The binder in this study covers a patch of a ParB/sulfiredoxin domain-containing protein from Pseudomonadota. The patch combines a short acidic helix with neighboring loops rich in glycine, aspartate and aromatic side chains. The binder is an 82-residue minibinder with three helices. Every structure, gain, loss and tie described here is a computational estimate, with nothing measured.

The target sequence: MQTISSQHFLDDDIVAAKLAAQDFEVSVSPEFEFDGQVIRVVLDGHHSLAAAKLAGVEPEWVTADATKNDTVALLERGDIETFLEATWGDGDYYNVDTKECVW

The starting binder: QDRELEEILYRLYLGFKERHELKLRREEQQASGLASPEERAAVQRRIDSVKATLIRLMREARARDPKFVFIKLQKIFHKLFQ

Folding the sequences together gives this model.
């Protein structure tokens, strides 16, 4: 399973604030299969993820619930293309651990 | 000969080109530290506006030819402007 993101640009001031507050909570999608890979997408907390990496600690992963999140509901209905459009940030999707582009 | 699809693809090219240029400006502003908060917000608003336009155009392209899926289009045009 890979954790992926499509957000590359981060505001350094926001990362610093997350680190100072020790706010390392990262929201992710449920796991799903796409293009022969098992993945989850970072939905929120990109700056908290960066802060956790600077602190050398594991992020607090929170899996989003489809009953409370319309974007995740797209995924549960099998509309993966629309789900990926809705989560698209500013660039290619990449593995947050390896930094390699996924597609 | 789908001229409408060709026009959409050309507009996608222009949009991805503008998005790339704006992203470079955003990086320059952060690295220099000289841009005001208002100047940084203006660039970000433009990036967001172009992204919305790109999503609309990609959906329109896919409606005309289903093989132009979001990930494929995003990857093609993003690669052109690395």
């Amino acid at each position: 399973m890979q954790t992926i993101s499509s957000q590359h640009f981060l505001d350094d001031d926001i990362v610093a604030a997350k680190l100072a507050a020790q706010d390392f909570e990262v929201s992710v999608s449920p796991e799903f299969e796409f293009d022969g890979q098992v993945i989850r997408v970072v939905l929120d907390g990109h700056h908290s993820l960066a802060a956790a990496k600077l602190a050398g600690v594991e992020p607090e992963w929170v899996t989003a619930d489809a009953t409370k999140n319309d974007t995740v509901a797209l995924l549960e209905r099998g509309d993966i293309e629309t789900f990926l459009e809705a989560t698209w940030g500013d660039g290619d999707y990449y593995n947050v651990d390896t930094k390699e582009c996924v597609w | 000969q789908d001229r409408e699809l060709e026009e959409i693809l050309y507009r996608l090219y222009l949009g991805f080109k503008e998005r790339h240029e704006l992203k470079l400006r955003r990086e320059e502003q952060q690295a220099s530290g000289l841009a005001s908060p208002e100047e940084r917000a203006a660039v970000q608003r433009r990036i967001d506006s172009v992204k919305a336009t790109l999503i609309r155009l990609m959906r329109e392209a896919r409606a005309r030819d289903p093989k132009f899926v979001f990930i494929k289009l995003q990857k093609i045009f993003h690669k052109l402007f690395q």

At the outset, all three binder helices converge on the target's Trp88. Helix 1 also follows the loop through Asp90 toward Phe9, helix 2 pairs arginines with Glu85, and helix 3 lies across Leu84 and Trp103. Each trial makes replacements in the parent, the best design up to that point, and is compared with it. Residues in three-letter form are the target's unless marked as the binder's.

The first trial changes isoleucine 71 to proline, glutamine 74 to proline and histidine 78 to phenylalanine, all in helix 3. The isoleucine touches Leu84, Tyr93 and Trp103, the glutamine meets Trp88 and hydrogen-bonds to the Gly91 backbone, and the histidine rests against Gly91 and Asp92. Together, the replacements strongly disfavor predicted binding. No reliable pose emerges. Proline cannot donate a backbone hydrogen bond, so two of them may distort the helix.

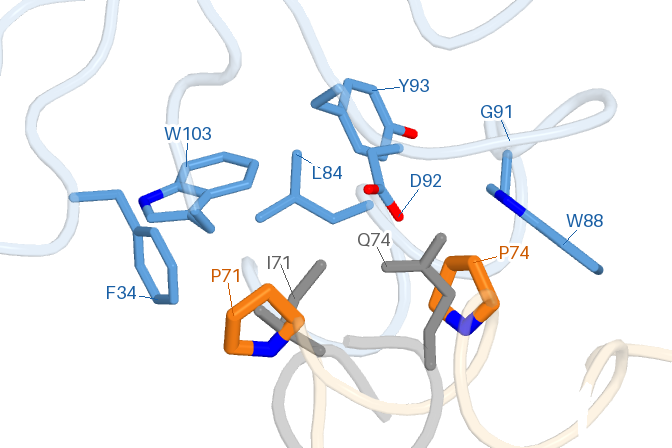
Glutamine 74 to proline and isoleucine 71 to proline near Leu84, Trp88 and Trp103, with old side chains gray, new ones orange and target residues blue. Only one of the repeated predictions is pictured each time, with dashes for its possible hydrogen bonds; the text counts only contacts that most of the models share.

Trial 2 changes lysine 51 to histidine in helix 2. The lysine lies along Trp88 and hydrogen-bonds to its backbone. In the model, this variant behaves as a severely compromised binder. Its position on the target becomes uncertain. A short, rigid histidine probably cannot both cover the ring and reach the backbone.

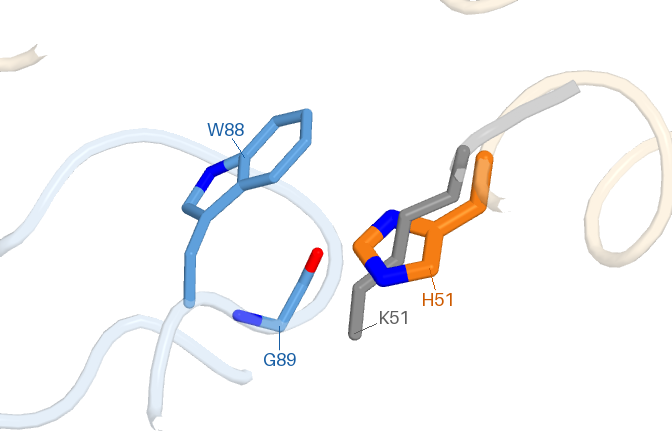
Lysine 51 to histidine, with Trp88 and Gly89.

Trial 3 combines alanine 41 to arginine, lysine 51 to histidine and histidine 78 to phenylalanine. The alanine, in helix 2, has no lasting target contact, while the other two meet Trp88 and the Gly91–Asp92 loop, respectively. The change is predicted to hurt binding. Again there is no dependable pose, and losing the lysine is the likeliest cause, given trial 2.

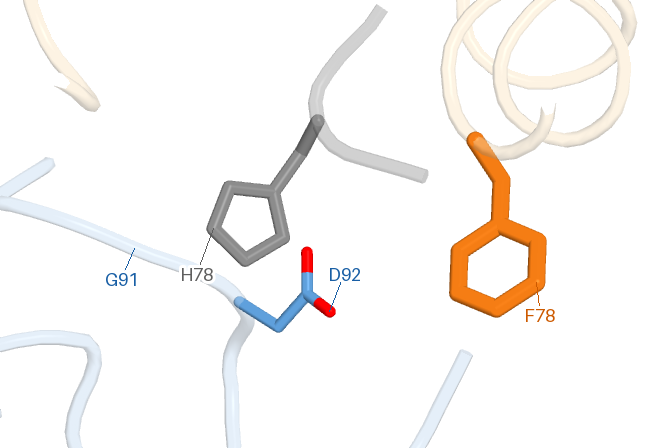
Histidine 78 to phenylalanine near Gly91 and Asp92, with the variant laid onto the earlier design's pose.

Trial 4 takes histidine 78 to phenylalanine alone, swapping the ring beside Gly91 and Asp92. The prediction: essentially no change in binding. Phenylalanine keeps both neighbors and adds Trp88, so either flat ring seems to serve in this parent.

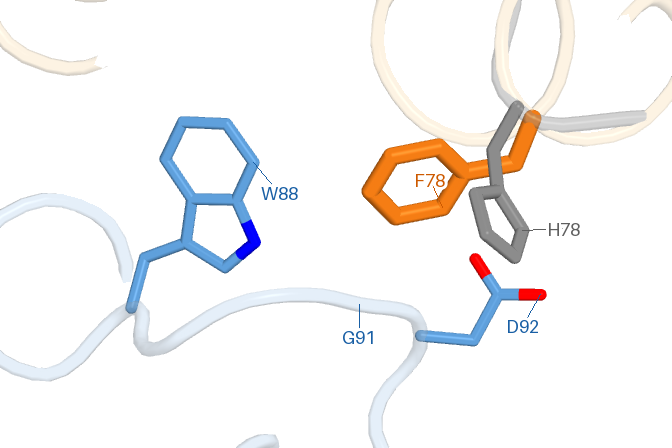
Histidine 78 to phenylalanine, with Trp88, Gly91 and Asp92.

Trial 5 changes phenylalanine 70 to arginine in helix 3. The ring sits against Leu84, Glu85 and Trp88, and its backbone hydrogen-bonds to Glu81. Versus the parent, the variant is expected to bind far worse. It finds no settled placement. Despite the acids nearby, this spot probably needs a hydrophobic ring more than a positive charge.

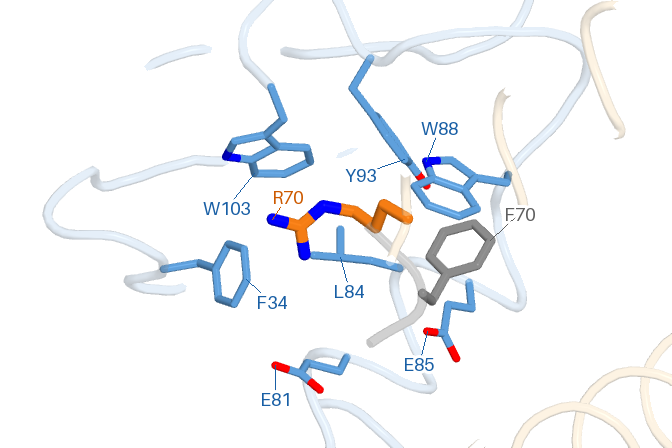
Phenylalanine 70 to arginine, with Glu81, Leu84, Glu85 and Trp88.

Trial 6 pairs arginine 26 to valine with lysine 75 to valine. The arginine, in helix 1, touches Phe9 and forms a salt bridge with Asp90, and the lysine, in helix 3, leans on Trp103. My read: probably a large loss in predicted affinity. The pose is unresolved. Valine is short, uncharged and less at home in helices, though the two effects cannot be separated.

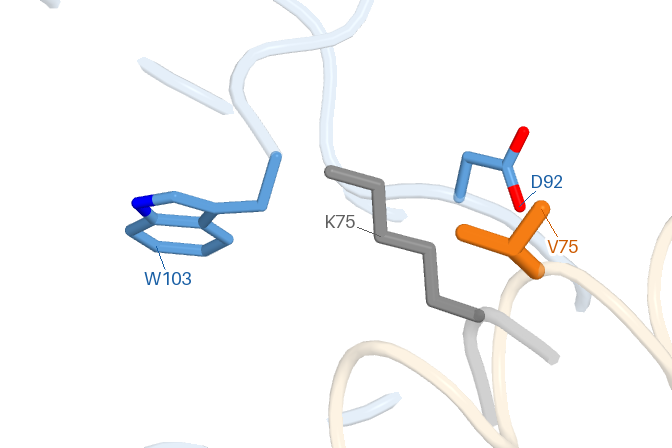
Lysine 75 to valine, with Asp92 and Trp103.

Trial 7 changes alanine 41 to arginine, valine 69 to threonine and isoleucine 76 to glutamate. Only the valine, in the loop before helix 3, steadily touches the target, at Glu81. These replacements favor binding in the model, and the variant becomes the parent. Threonine keeps that contact, and the other two still make none. Elsewhere, the binder's Lys23 trades a hydrogen bond to the Asp90 backbone for a salt bridge with Asp92, and its Arg19 shifts toward Gly91. A hydroxyl may suit the neighboring glutamate, but the contacts do not single out a cause.

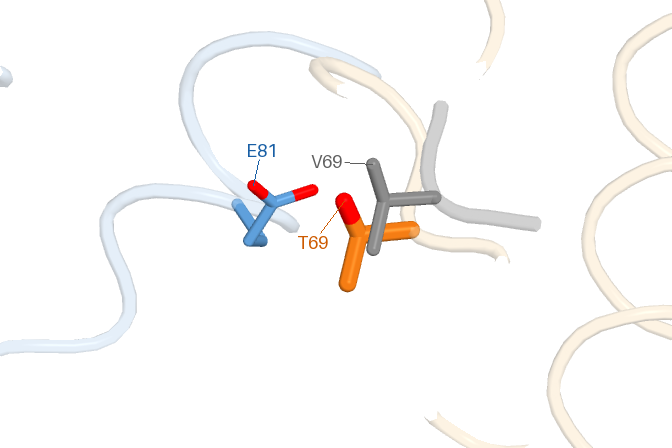
Valine 69 to threonine, with Glu81.

Trial 8 changes phenylalanine 16 to tyrosine, isoleucine 55 to tyrosine and lysine 75 to tryptophan. The first two flank Trp88, with the isoleucine also touching Glu85, while the lysine meets Trp103 and now pairs with Asp35. The variant is modelled as a badly compromised binder. No trustworthy complex forms. Three larger side chains may crowd the interface, and tryptophan cannot keep the salt bridge.

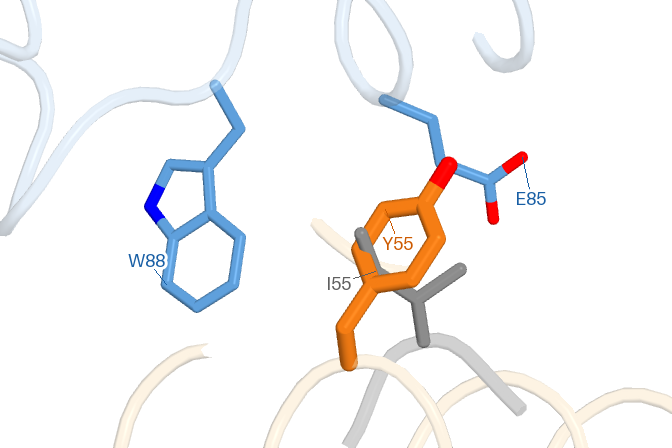
Isoleucine 55 to tyrosine, with Glu85 and Trp88.

Trial 9 changes glutamine 74 to lysine, where the glutamine's only contact in this parent is Trp88. The change helps predicted binding and is carried forward. Lysine keeps Trp88, adds Trp103, forms a salt bridge with Asp92 and hydrogen-bonds to the Trp103 backbone. The binder's Arg19 also returns to the Gly89 and Asp90 backbone. Lysine seems well matched here, with a hydrocarbon stem for the tryptophans and a charged tip for the acid.

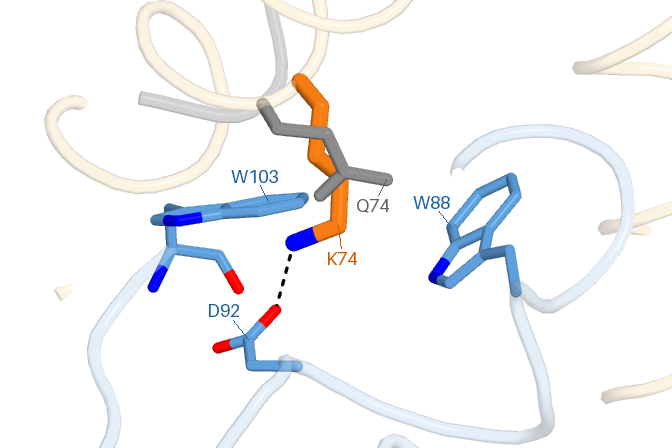
Glutamine 74 to lysine, with Trp88, Asp92 and Trp103.

Trial 10 combines phenylalanine 70 to arginine with isoleucine 71 to proline. Both original residues touch Leu84 and hydrogen-bond to Glu81 through their backbones, and the isoleucine also reaches Phe34. The forecast: a much worse binder. There is no convincing pose. The arginine was already damaging alone, and proline lacks the backbone NH that probably holds Glu81.

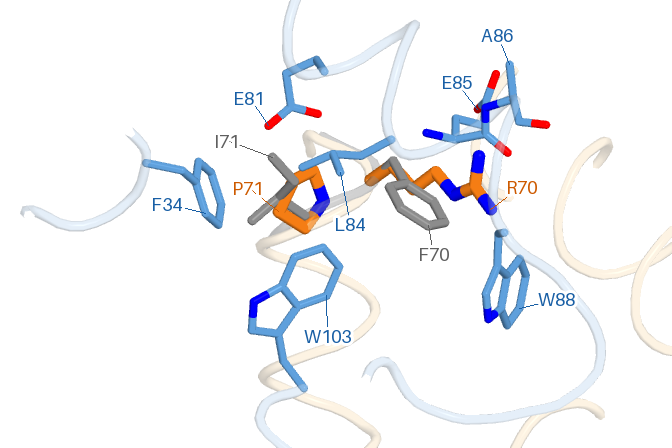
Phenylalanine 70 to arginine and isoleucine 71 to proline near Phe34, Glu81 and Leu84, with the variant laid onto the earlier design's pose.

Trial 11 changes arginine 19 to methionine, arginine 40 to isoleucine and phenylalanine 70 to methionine. The first, in helix 1, touches Trp88 and hydrogen-bonds to the Gly89 and Asp90 backbone, the second grazes Phe9, and the third covers Leu84, Glu85 and Trp88. Against the parent, computed binding is far worse. Methionine 70 retains the ring's partners and isoleucine 40 settles against Phe9, but methionine 19 loses steady contact, and the binder's Phe16 leaves Trp88. The missing hydrogen bonds at position 19 are a plausible, unisolated cause.

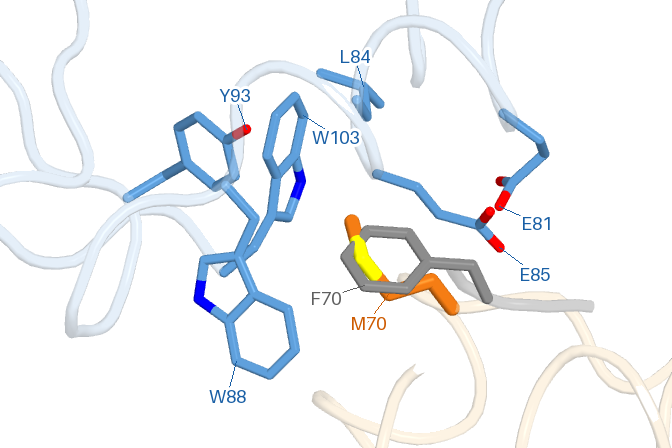
Phenylalanine 70 to methionine, with Leu84, Glu85 and Trp88.

Trial 12 pairs arginine 26 to threonine with isoleucine 71 to asparagine. The arginine holds Asp90 and touches Phe9, while the isoleucine sits against Phe34, Glu81 and Leu84. I read the prediction as a probable steep drop in affinity. The binder has no clear placement. Threonine cannot make the salt bridge and asparagine brings polarity to hydrophobic neighbors, so either could be responsible.

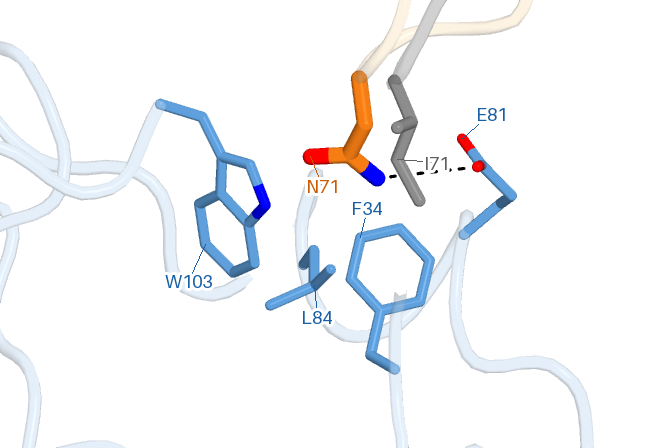
Isoleucine 71 to asparagine, with Phe34, Glu81 and Leu84.

Trial 13 changes threonine 69 to valine and lysine 74 to glutamine, restoring two starting residues. The threonine now hydrogen-bonds to Glu81, and the lysine links Trp88, Asp92 and Trp103. The pair heavily disfavors modelled binding. No firm pose remains. Neither replacement can keep its predecessor's bond to an acid, which fits the direction of the result, though the starting design held a pose with both.

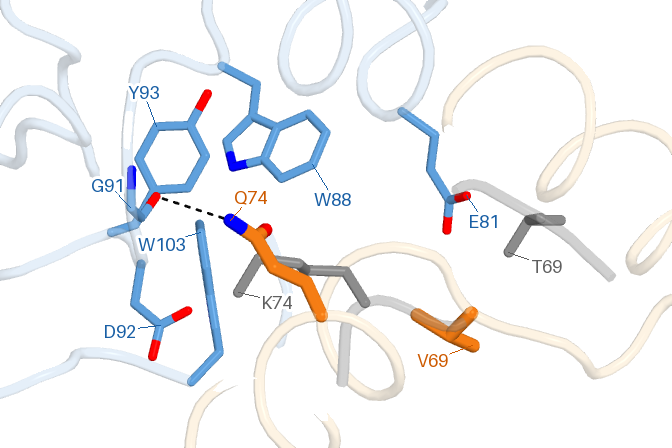
Lysine 74 to glutamine and threonine 69 to valine, with Glu81, Trp88, Asp92 and Trp103.

Trial 14 changes arginine 59 to phenylalanine, phenylalanine 70 to tyrosine and lysine 74 to arginine. The original residues respectively pair with Glu85, cover Leu84 and Trp88, and link Asp92 to both tryptophans. The variant is predicted to be a greatly weakened binder. Its pose is undetermined. A lost salt bridge, a hydroxyl in a hydrophobic spot and a broader charged tip could each contribute.

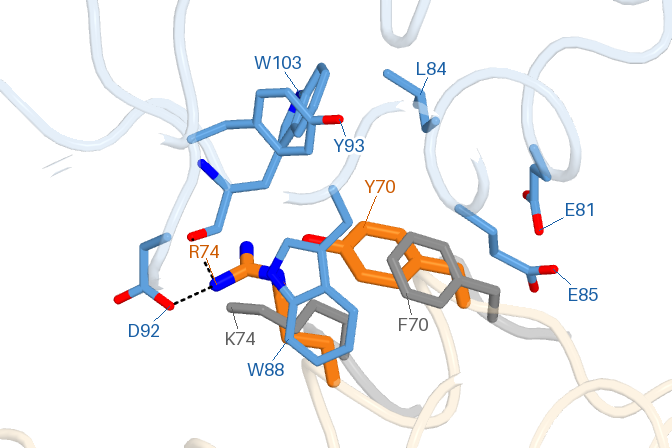
Phenylalanine 70 to tyrosine and lysine 74 to arginine, with Leu84, Trp88, Asp92 and Trp103.

Trial 15 revisits histidine 78 to phenylalanine. In this parent, the histidine hydrogen-bonds to Asp92 and touches Trp103. Here the change hurts computed binding. Phenylalanine lies against Trp88, Gly91 and Asp92, giving up the hydrogen bond and Trp103, and the binder's Lys23 loses its salt bridge to Asp92. The histidine apparently has more to lose than it did in trial 4.

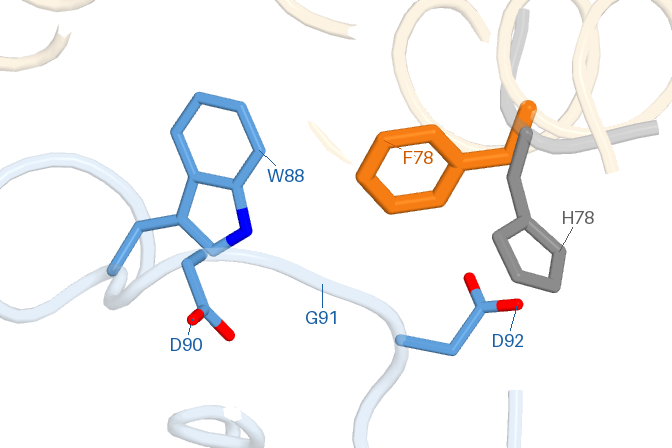
Histidine 78 to phenylalanine near Trp88, Gly91 and Asp92, with the old binder laid onto the new pose.

Trial 16 changes arginine 19 to glutamate, replacing the residue that touches Trp88 and grips the Gly89–Asp90 backbone. The modelled result: a far worse binder. Glutamate only brushes Trp88, and the binder's Lys74 lets go of Trp103. Like methionine, glutamate cannot donate hydrogen bonds to backbone carbonyls, and it likely repels Asp90 as well.

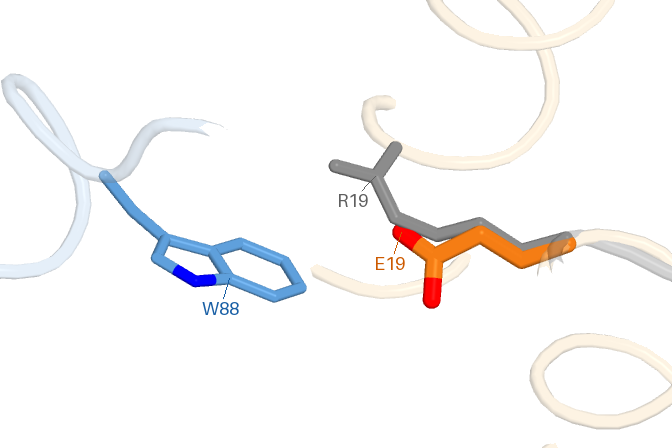
Arginine 19 to glutamate near Trp88, with the old binder laid onto the new pose.

Trial 17 changes lysine 23 to arginine in helix 1, at a salt bridge with Asp92. Relative to the parent, the variant is expected to bind worse. Arginine makes the same bridge, so the contacts do not explain the decline.

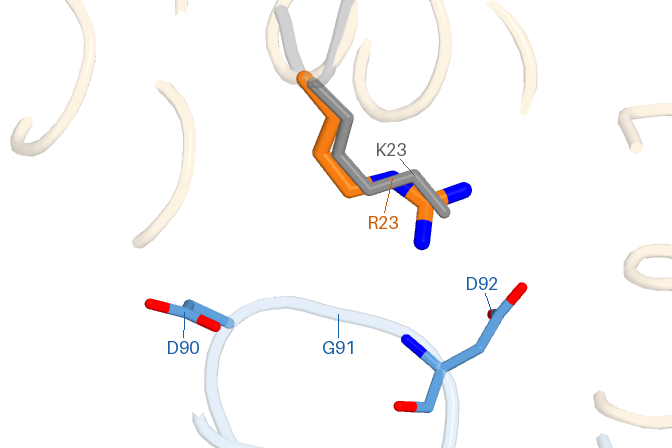
Lysine 23 to arginine, with Asp90, Gly91 and Asp92.

Trial 18 pairs aspartate 48 to methionine with isoleucine 55 to histidine in helix 2. The aspartate just skims Asp90, and the isoleucine touches Glu85 and Trp88. My read of the model: probably no real difference in affinity, so the parent stays. Methionine rests against Asp90, and histidine keeps both neighbors while hydrogen-bonding to Glu85. The binder's Arg59 loses its salt bridge to that same glutamate, so gains and losses may cancel.

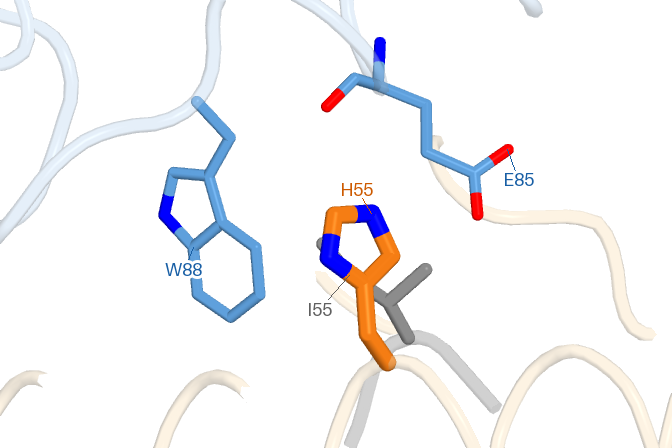
Isoleucine 55 to histidine, with Glu85 and Trp88.

Trial 19 combines lysine 72 to aspartate with histidine 78 to phenylalanine in helix 3. The lysine has no regular target partner, while the histidine hydrogen-bonds to Asp92 and touches Trp103. The replacements favor predicted binding, and both are kept. Aspartate makes no steady contact either, but phenylalanine now lies against Asp92, Cys101, Val102 and Trp103, a more hydrophobic setting than it found alone. An acid near the helix's start may stabilize it and help place the ring, although the aspartate is never tested by itself.

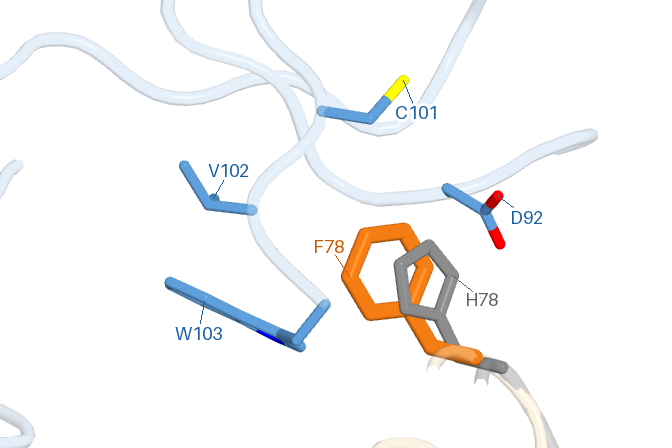
Histidine 78 to phenylalanine, with Asp92, Cys101, Val102 and Trp103.

This variant is the best overall, with a confidently modelled interface and far better predicted binding than the start. It carries the replacements from trials 7, 9 and 19, giving the binder Arg41, Thr69, Asp72, Lys74, Glu76 and Phe78.

The final binder: QDRELEEILYRLYLGFKERHELKLRREEQQASGLASPEERRAVQRRIDSVKATLIRLMREARARDPKFTFIDLKKEFFKLFQ

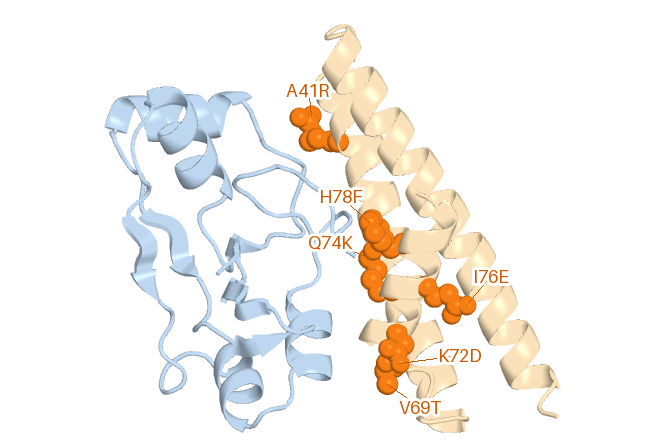
The whole final complex, with the target pale blue, the binder pale orange and side chains that differ from the start as orange spheres.

For this target, the predictions favor a hydrophobic center bordered by long, positively charged side chains. The binder's Phe16, Leu54, Ile55 and Phe70 surround the target's Trp88, and the binder's Ile71 covers Phe34 and Leu84. Single replacements give the firmest support to the binder's Phe70, to its Lys51 and Arg19, which lie against Trp88 and hydrogen-bond to the target backbone, and to its Lys74 and Lys23, which pair with Asp92. The binder's Arg26, Arg59 and Lys75 meet Asp90, Glu85 and Asp35, though their support comes only from combined replacements, as does that for its Thr69. Phenylalanine at binder position 78 is favored only alongside aspartate 72, when it reaches the target's C-terminal residues.

The predictions argue against an acid at binder position 19, histidine at 51, and arginine at 23 or 70. Less directly, they discourage prolines in helix 3, short side chains at 26 and 75, a polar residue at 71, and adding several bulky aromatics at once around the two tryptophans.